Designing a minibinder against a YugN-like family protein

The site on this YugN-like family protein posed a mixed chemical problem. A binder had to cover tryptophan, phenylalanine and proline rings while also accommodating the arginines, histidine and backbone polar groups beside them. Burying a ring is usually rewarding, but burying a polar group without a partner is costly.

The target sequence: MIFENTGLVGLQSDLLYLDESAEKAGFIRWQWEYYRATYDCKIEDSAGGGDYFLRVNTRAVEGKLEKPDAVLAIEAVYLGKATFPHGLEYESSVPQTVLNTAGERILELKRLLEA

The starting binder, 75 residues long: MRKLFEGELKDGSGYRVVVYDVDGKLNIINFNEELDDSELAEFKDAEEAFDTYREYLDDENFERFKRAVEEFLSQ

Structure prediction before any mutation:
């Protein structure tokens, strides 16, 4: 599912502060390009047996990701179900416990980035 | 960031597994460029990763994948 009204999209931070804030909120950064970074928070649904990822996509608006002072902007927030090894899918309904956890992680990240 | 391995999955899905060294951290990613879809793969240890990808890579790509992971972990 797409989280459209989170207050995260459009926020900017330098790479170092975003990494620190995201880590505190439970995200792991990974990347495969110099100008895009993905922050994923894995949420396990032990009751339903599925894994979900809360994903925050970012793009460098100043500098490159190899520099800690690069400036990143948040472009999108998604919650997808893992279909390993074929990425995420968004058609399945999301369990309420997963939604609650995702909401908490979004609020914490927003709080840290707006501090 | 340094790419250590890339290989197509043998299931015809168009996905690839890519292995990166990102500032001393090993990242294993399933990626489909046409779909712009990606997934970070996490494992408890290298053996779990090997058991998993043995089913999805042909013999040549699996051996290259395994070597890349083993060499990273040995440094």
């Amino acid at each position: 599912m797409i989280f459209e009204n989170t207050g995260l999209v459009g926020l900017q931070s330098d790479l170092l502060y975003l990494d620190e804030s995201a880590e505190k909120a439970g995200f792991i950064r990974w990347q495969w390009e110099y100008y895009r970074a993905t922050y994923d928070c894995k949420i396990e649904d032990s009751a339903g047996g599925g894994d979900y990822f809360l994903r925050v996509n970012t793009r460098a608006v100043e500098g490159k990701l190899e520099k800690p002072d690069a400036v990143l902007a948040i472009e999108a927030v998604y919650l997808g179900k893992a279909t390993f090894p074929h990425g995420l899918e968004y058609e399945s309904s999301v369990p309420q416990t997963v939604l609650n956890t995702a909401g908490e992680r979004i609020l914490e990240l927003k709080r840290l980035l707006e501090a | 960031m340094r790419k250590l391995f890339e290989g197509e999955l043998k299931d015809g899905s168009g996905y690839r597994v890519v292995v990166y060294d990102v500032d001393g951290k090993l990242n294993i990613i399933n990626f489909n460029e046409e779909l712009d879809d990606s997934e970070l793969a996490e494992f408890k240890d290298a053996e779990e990763a090997f058991d998993t990808y043995r089913e999805y890579l042909d013999d040549e790509n699996f051996e290259r994948f395994k070597r890349a992971v083993e060499e990273f972990l040995s440094q």

Every structure and binding effect here, however plausible, was computed rather than measured.

At the outset, the binder's Met1, Tyr20 and Phe31 lay against target Trp32, and its Ile29, Ser38 and Leu40 against target Trp30. Its helix and nearby strand residues gathered around target Phe84 and Pro85, while its Asp11 and Tyr15 hydrogen-bonded to target His86. Each variant was made from the running best and compared with it, and an edit was carried forward only if it improved the prediction.

1. The predicted effect of M1P was neutral for binding. Like methionine, proline at the binder's N-terminus rested on target Gln31 and Trp32, and it also reached Tyr34. Elsewhere, the salt bridge from binder Asp36 to target Arg36 disappeared, perhaps cancelling that gain. The starting design remained the running best.

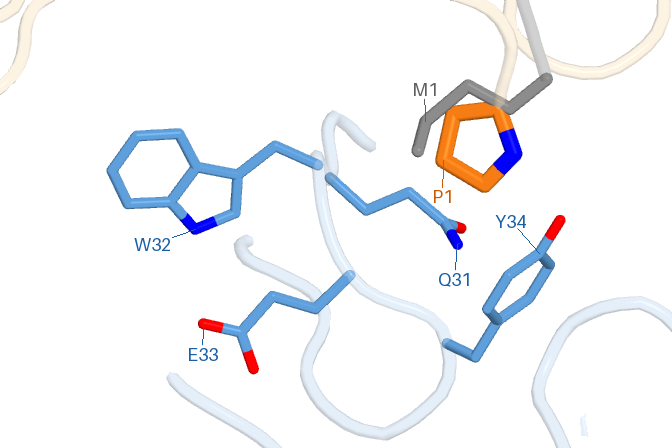
M1P is shown with the old side chain in gray, the new one in orange, and target Gln31, Trp32, Glu33 and Tyr34 in blue. Here and below, any dashes link polar atoms that lie close in one sampled model; a bond that most other predictions lack is treated as absent in the text.

2. In variant D37Y, predicted target binding was diminished. The aspartate, on the binder's fourth strand, had only grazed target His86, Gly87 and Leu88. With tyrosine, the binder could not be placed reliably, possibly because the ring was too bulky for that spot.

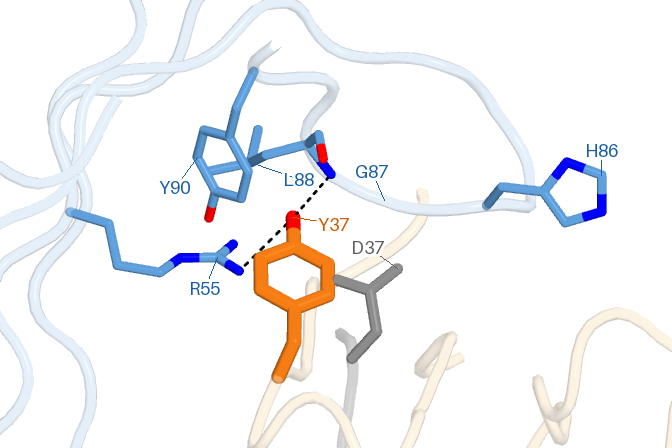
D37Y is shown beside target His86, Gly87 and Leu88.

3. Owing to K25F, the complex was predicted to weaken. This third-strand lysine had no consistent contact with the target, and the variant had no dependable binding position, so the contacts did not explain the loss.

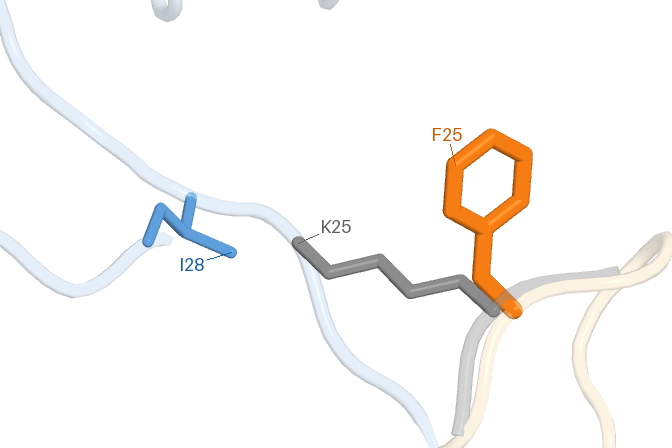
K25F is overlaid on the earlier design's pose, with target Ile28.

4. The computed effect of Y56D was unfavorable for binding. Tyrosine on the binder's first helix had leaned on target Pro85, and with aspartate the docking became uncertain. Aromatic rings pair well with proline, and a short, charged side chain was probably a poor substitute.

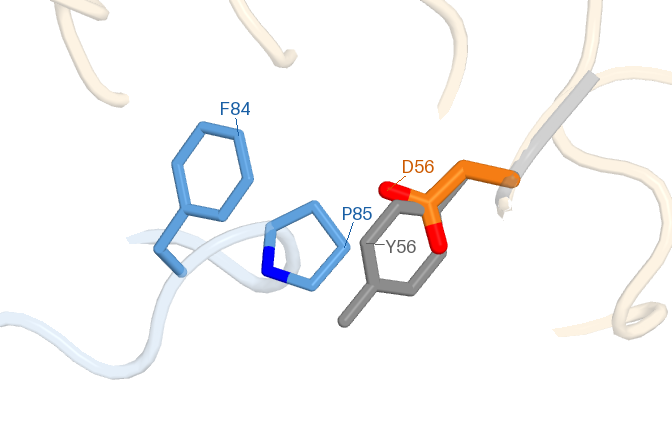
Y56D appears with target Phe84 and Pro85.

5. With variant A41V, modelled binding to the target fell. The fourth-strand alanine had sat against target Phe84, whereas valine yielded no trustworthy arrangement. Although valine is more hydrophobic, its branched side chain may have needed more room than was available.

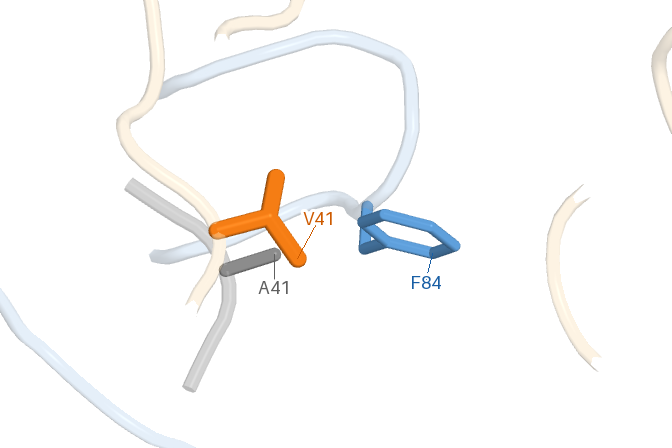
A41V is drawn next to target Phe84.

6. As a result of E39N, the modelled complex weakened. Glutamate on the fourth strand had lain against target Phe84 and Gly87 and hydrogen-bonded to the Gly87 backbone. Asparagine left the binder's position in doubt; being shorter and uncharged, it perhaps could not do both jobs.

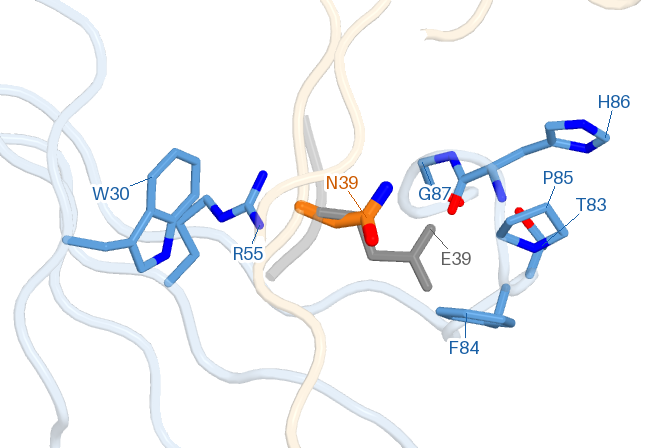
E39N is shown with target residues including Phe84 and Gly87.

7. The predicted effect of N30R was strongly unfavorable for binding. The third-strand asparagine had nestled against target Pro85, and no convincing complex emerged with arginine. A long, charged side chain was probably hard to accommodate against that ring.

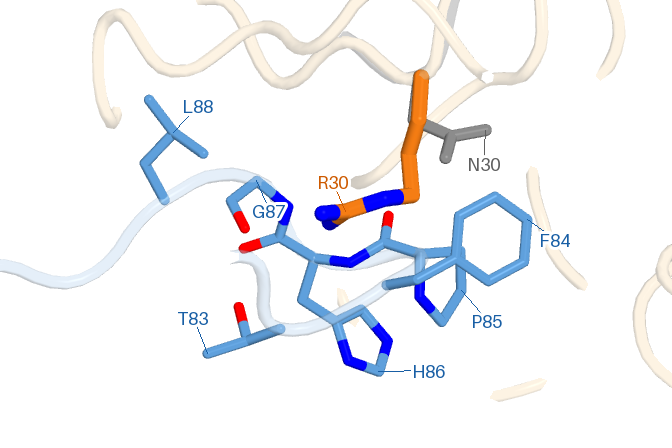
N30R is superimposed on the earlier design's pose, with target Thr83 through Leu88.

8. In variant F31Y, predicted target binding was preserved. Either ring at this third-strand position lay against target Trp32, and the added hydroxyl found no new partner on the target. The running best kept its phenylalanine.

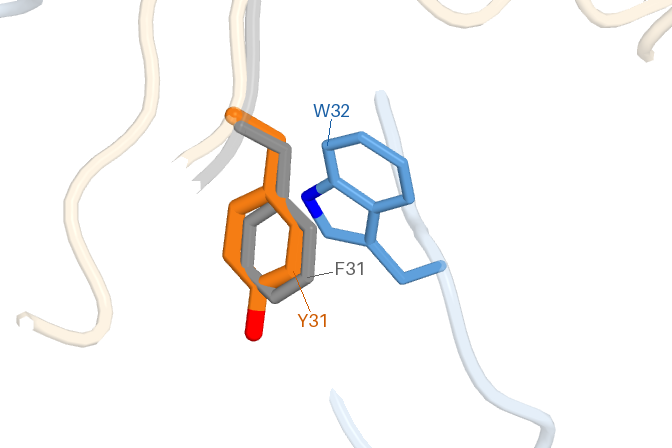
F31Y appears beside target Trp32.

9. Owing to N30F, the complex was expected to weaken greatly. Asparagine's contact with target Pro85 gave way to an unresolved placement, even though phenylalanine often suits proline. Since both a charged and a nonpolar replacement had fared badly, size seemed the likely common problem.

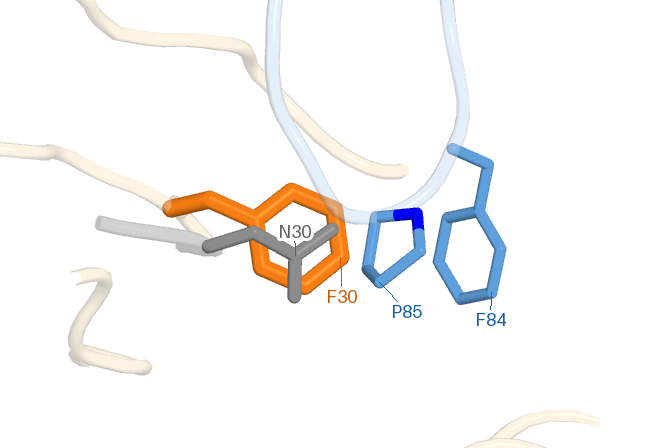
N30F is drawn with target Phe84 and Pro85.

10. The modelled effect of E39F was unfavorable for binding, and the binder's orientation became uncertain. Phenylalanine offered nonpolar surface for target Phe84, but its side chain could not replace glutamate's hydrogen bond to the target Gly87 backbone. Together with E39N, this suggested a need for both reach and a polar tip.

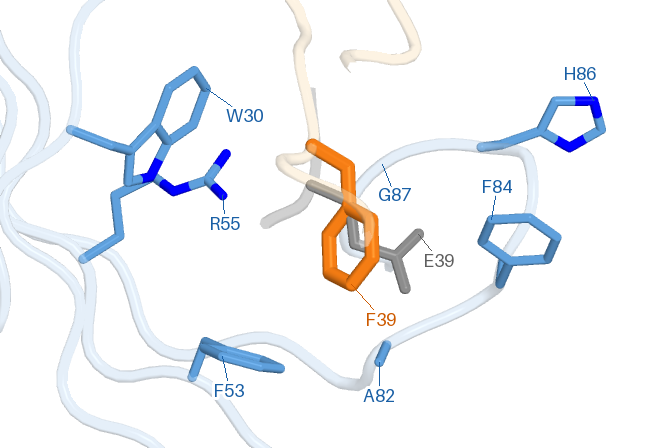
E39F is shown among target Trp30, Arg55, Phe84 and Gly87.

11. With variant M1Y, computed binding stayed about the same. Tyrosine kept the terminal contacts with target Gln31 and Trp32, reached Glu33, and hydrogen-bonded to the backbone of Trp32 and Glu33. Binder Glu39 also gained a hydrogen bond to the target Phe84 backbone, and binder Leu40 met target Ile28. The extra contacts brought no clear benefit, and methionine stayed.

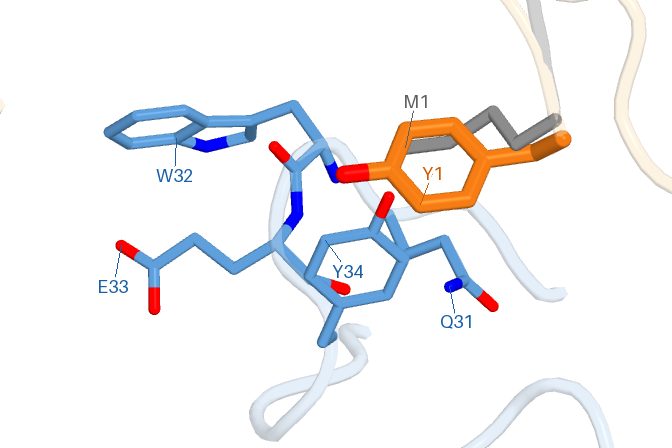
M1Y appears with target Gln31 through Tyr34.

12. Because of D11N, the predicted complex weakened. Aspartate in this binder loop had hydrogen-bonded to target His86, while asparagine gave no reliable binding mode. The two side chains are almost the same size, so the negative charge probably mattered to the histidine.

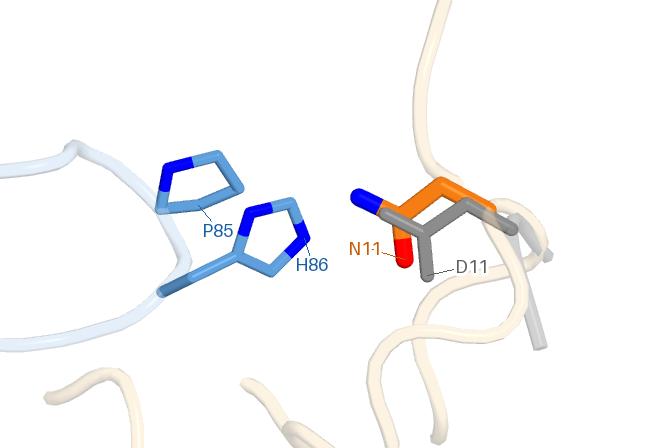
D11N is laid onto the earlier design's pose, beside target Pro85 and His86.

13. The predicted effect of D37N was favorable for binding. Where aspartate had merely brushed the target, asparagine settled against Gly87 and hydrogen-bonded to the Leu88 backbone. An amide can donate a hydrogen bond, as a carboxylate cannot, which may explain the gain. Binder Glu39 also picked up contact with target Pro85 and a hydrogen bond to the His86 backbone, while binder Ser38 left target Trp30. This variant became the running best.

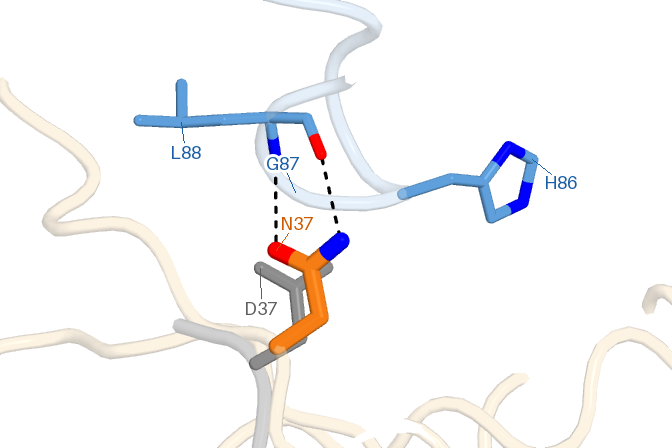
D37N is shown with target His86, Gly87 and Leu88.

14. In variant L40G, predicted target binding was enhanced. The fourth-strand leucine had rested on target Trp30, which glycine scarcely reached, but binder Asn27 and Glu42 now met that ring instead. Removing the side chain may have let the surfaces settle differently. Binder Glu39 lost its newly acquired contacts, and binder Ala41 came away from target Phe84. The running best now carried D37N and L40G.

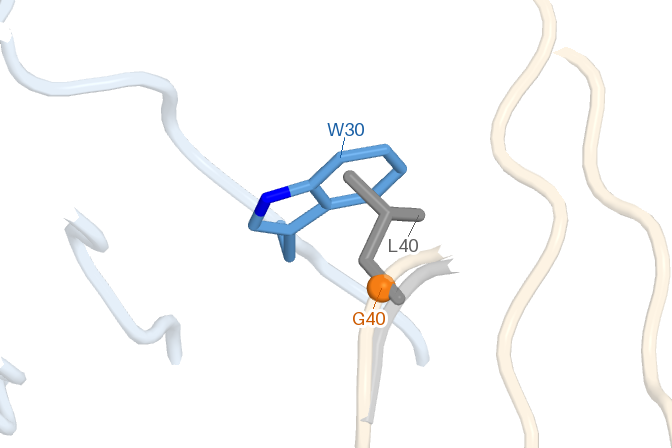
L40G is drawn beside target Trp30.

15. Owing to Y15M, the modelled complex weakened sharply. Tyrosine in this binder loop had covered target His86 and Gly87 and hydrogen-bonded to the His86 backbone; methionine kept only the packing against His86. New hydrogen bonds from binder Asn30 and Asn37 to the target backbone apparently could not make up for the missing ring and hydroxyl.

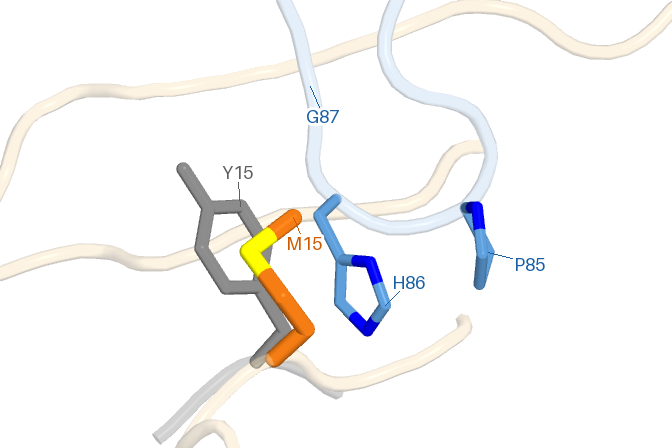
Y15M appears with target Pro85, His86 and Gly87.

16. The computed effect of N37I was highly unfavorable for binding. Isoleucine could not supply asparagine's side-chain hydrogen bond to the target Leu88 backbone, and no credible docking was found. A branched, nonpolar group probably suited this polar spot poorly.

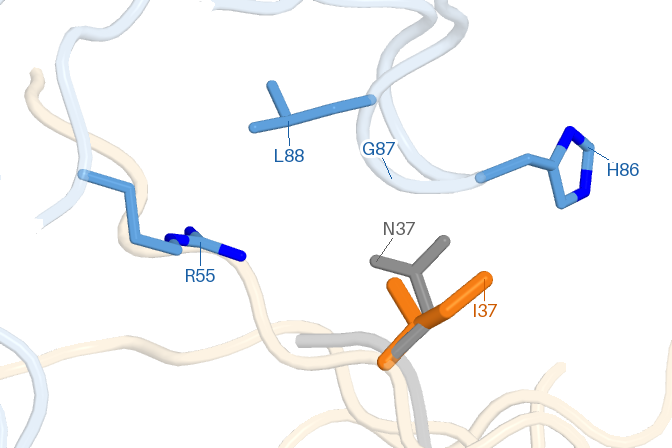
N37I is shown with target Arg55, His86, Gly87 and Leu88.

17. With variant I28V, expected target binding was maintained. Both side chains at this third-strand position only skimmed target Trp30. Binder Val18 and Ala41 gained contact with target Trp32 and Phe84 respectively, and binder Asn30 hydrogen-bonded to the target Pro85 backbone, all without evident advantage. The edit was not kept.

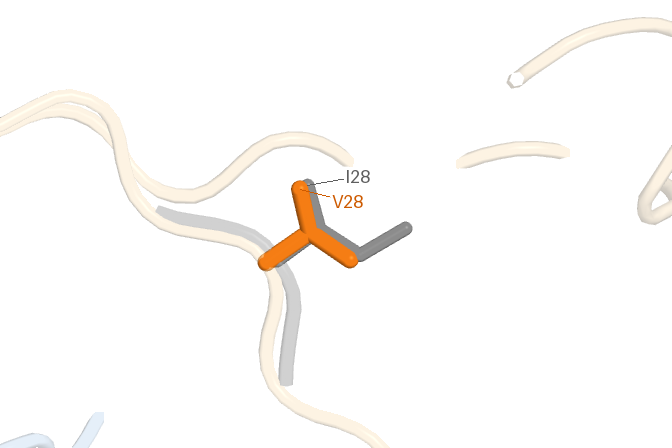
I28V is shown with no target residue close enough to draw.

18. As a result of N37Q, the complex was predicted to weaken greatly. Glutamine kept the amide but lost the hydrogen bond, hardly meeting target Leu88 and Tyr90. Its extra methylene probably put the amide out of register. Farther away, binder Met1 lost its packing and backbone hydrogen bond with target Tyr34, and binder Asn27 its hydrogen bond to the target Gln31 backbone.

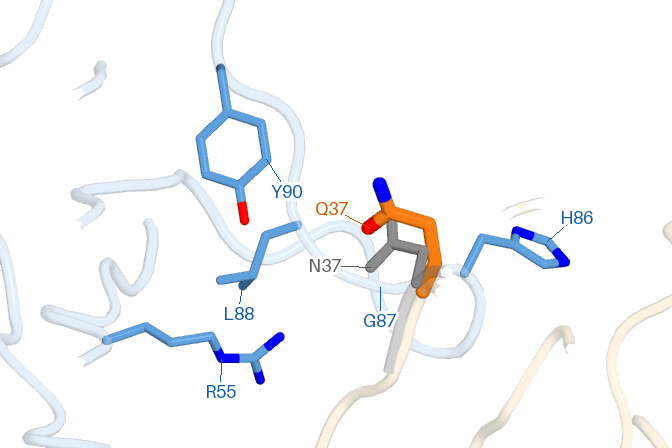
N37Q is drawn with target residues including Leu88 and Tyr90.

19. The predicted effect of F31R was favorable for binding. Arginine lay against target Trp32, as phenylalanine had, but brought its positive charge near target Arg36, which would ordinarily be a penalty. A cation–π attraction to the tryptophan, unavailable to phenylalanine or tyrosine, may have outweighed it, though the contacts alone did not establish that. The edit was carried forward.

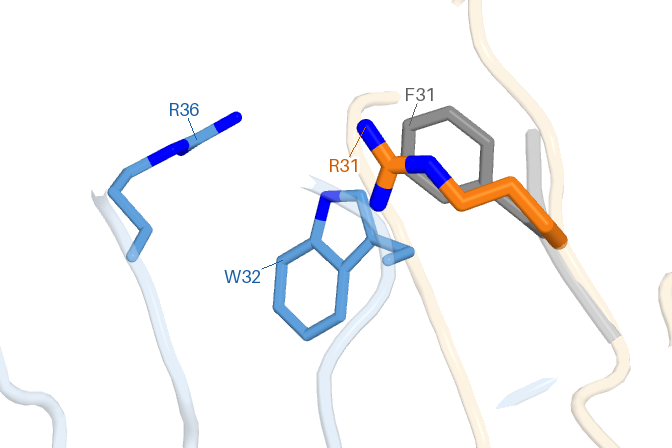
F31R appears with target Trp32 and Arg36.

The best design overall combined D37N, L40G and F31R, and in the predictions it ranked far above the start.

Its sequence: MRKLFEGELKDGSGYRVVVYDVDGKLNIINRNEELDNSEGAEFKDAEEAFDTYREYLDDENFERFKRAVEEFLSQ

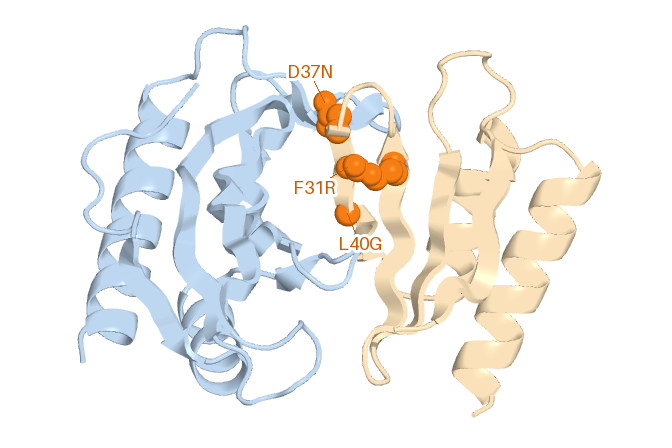
The whole final complex is shown with the target in pale blue, the binder in pale orange, and the side chains that differ from the start as orange spheres.

So what did this target want from a binder? The predictions were most demanding along target Phe84 through Leu88, where they favored precisely placed polar groups. On the binder, that meant Tyr15 for the target His86 backbone, Asp11 for that histidine's side chain, Glu39 for the target Gly87 backbone, and Asn37 for the target Leu88 backbone. They also favored a compact Asn30 and an aromatic Tyr56 on the binder against target Pro85, with binder Thr52 and Tyr53, never varied, helping to cover target Phe84.

Around the target's tryptophans, the predictions allowed more freedom. They preferred glycine to leucine at binder position 40, near target Trp30, and arginine to phenylalanine or tyrosine at position 31, against target Trp32. The N-terminal residue tolerated quite different side chains.

They argued against enlarging binder positions 30, 37 or 41, removing the charges at 11 or 39, giving up the tyrosines at 15 or 56, or putting phenylalanine at 25. Above all, they favored side chains whose length and hydrogen-bonding chemistry matched the target backbone, since simply adding contacts did not reliably improve predicted binding.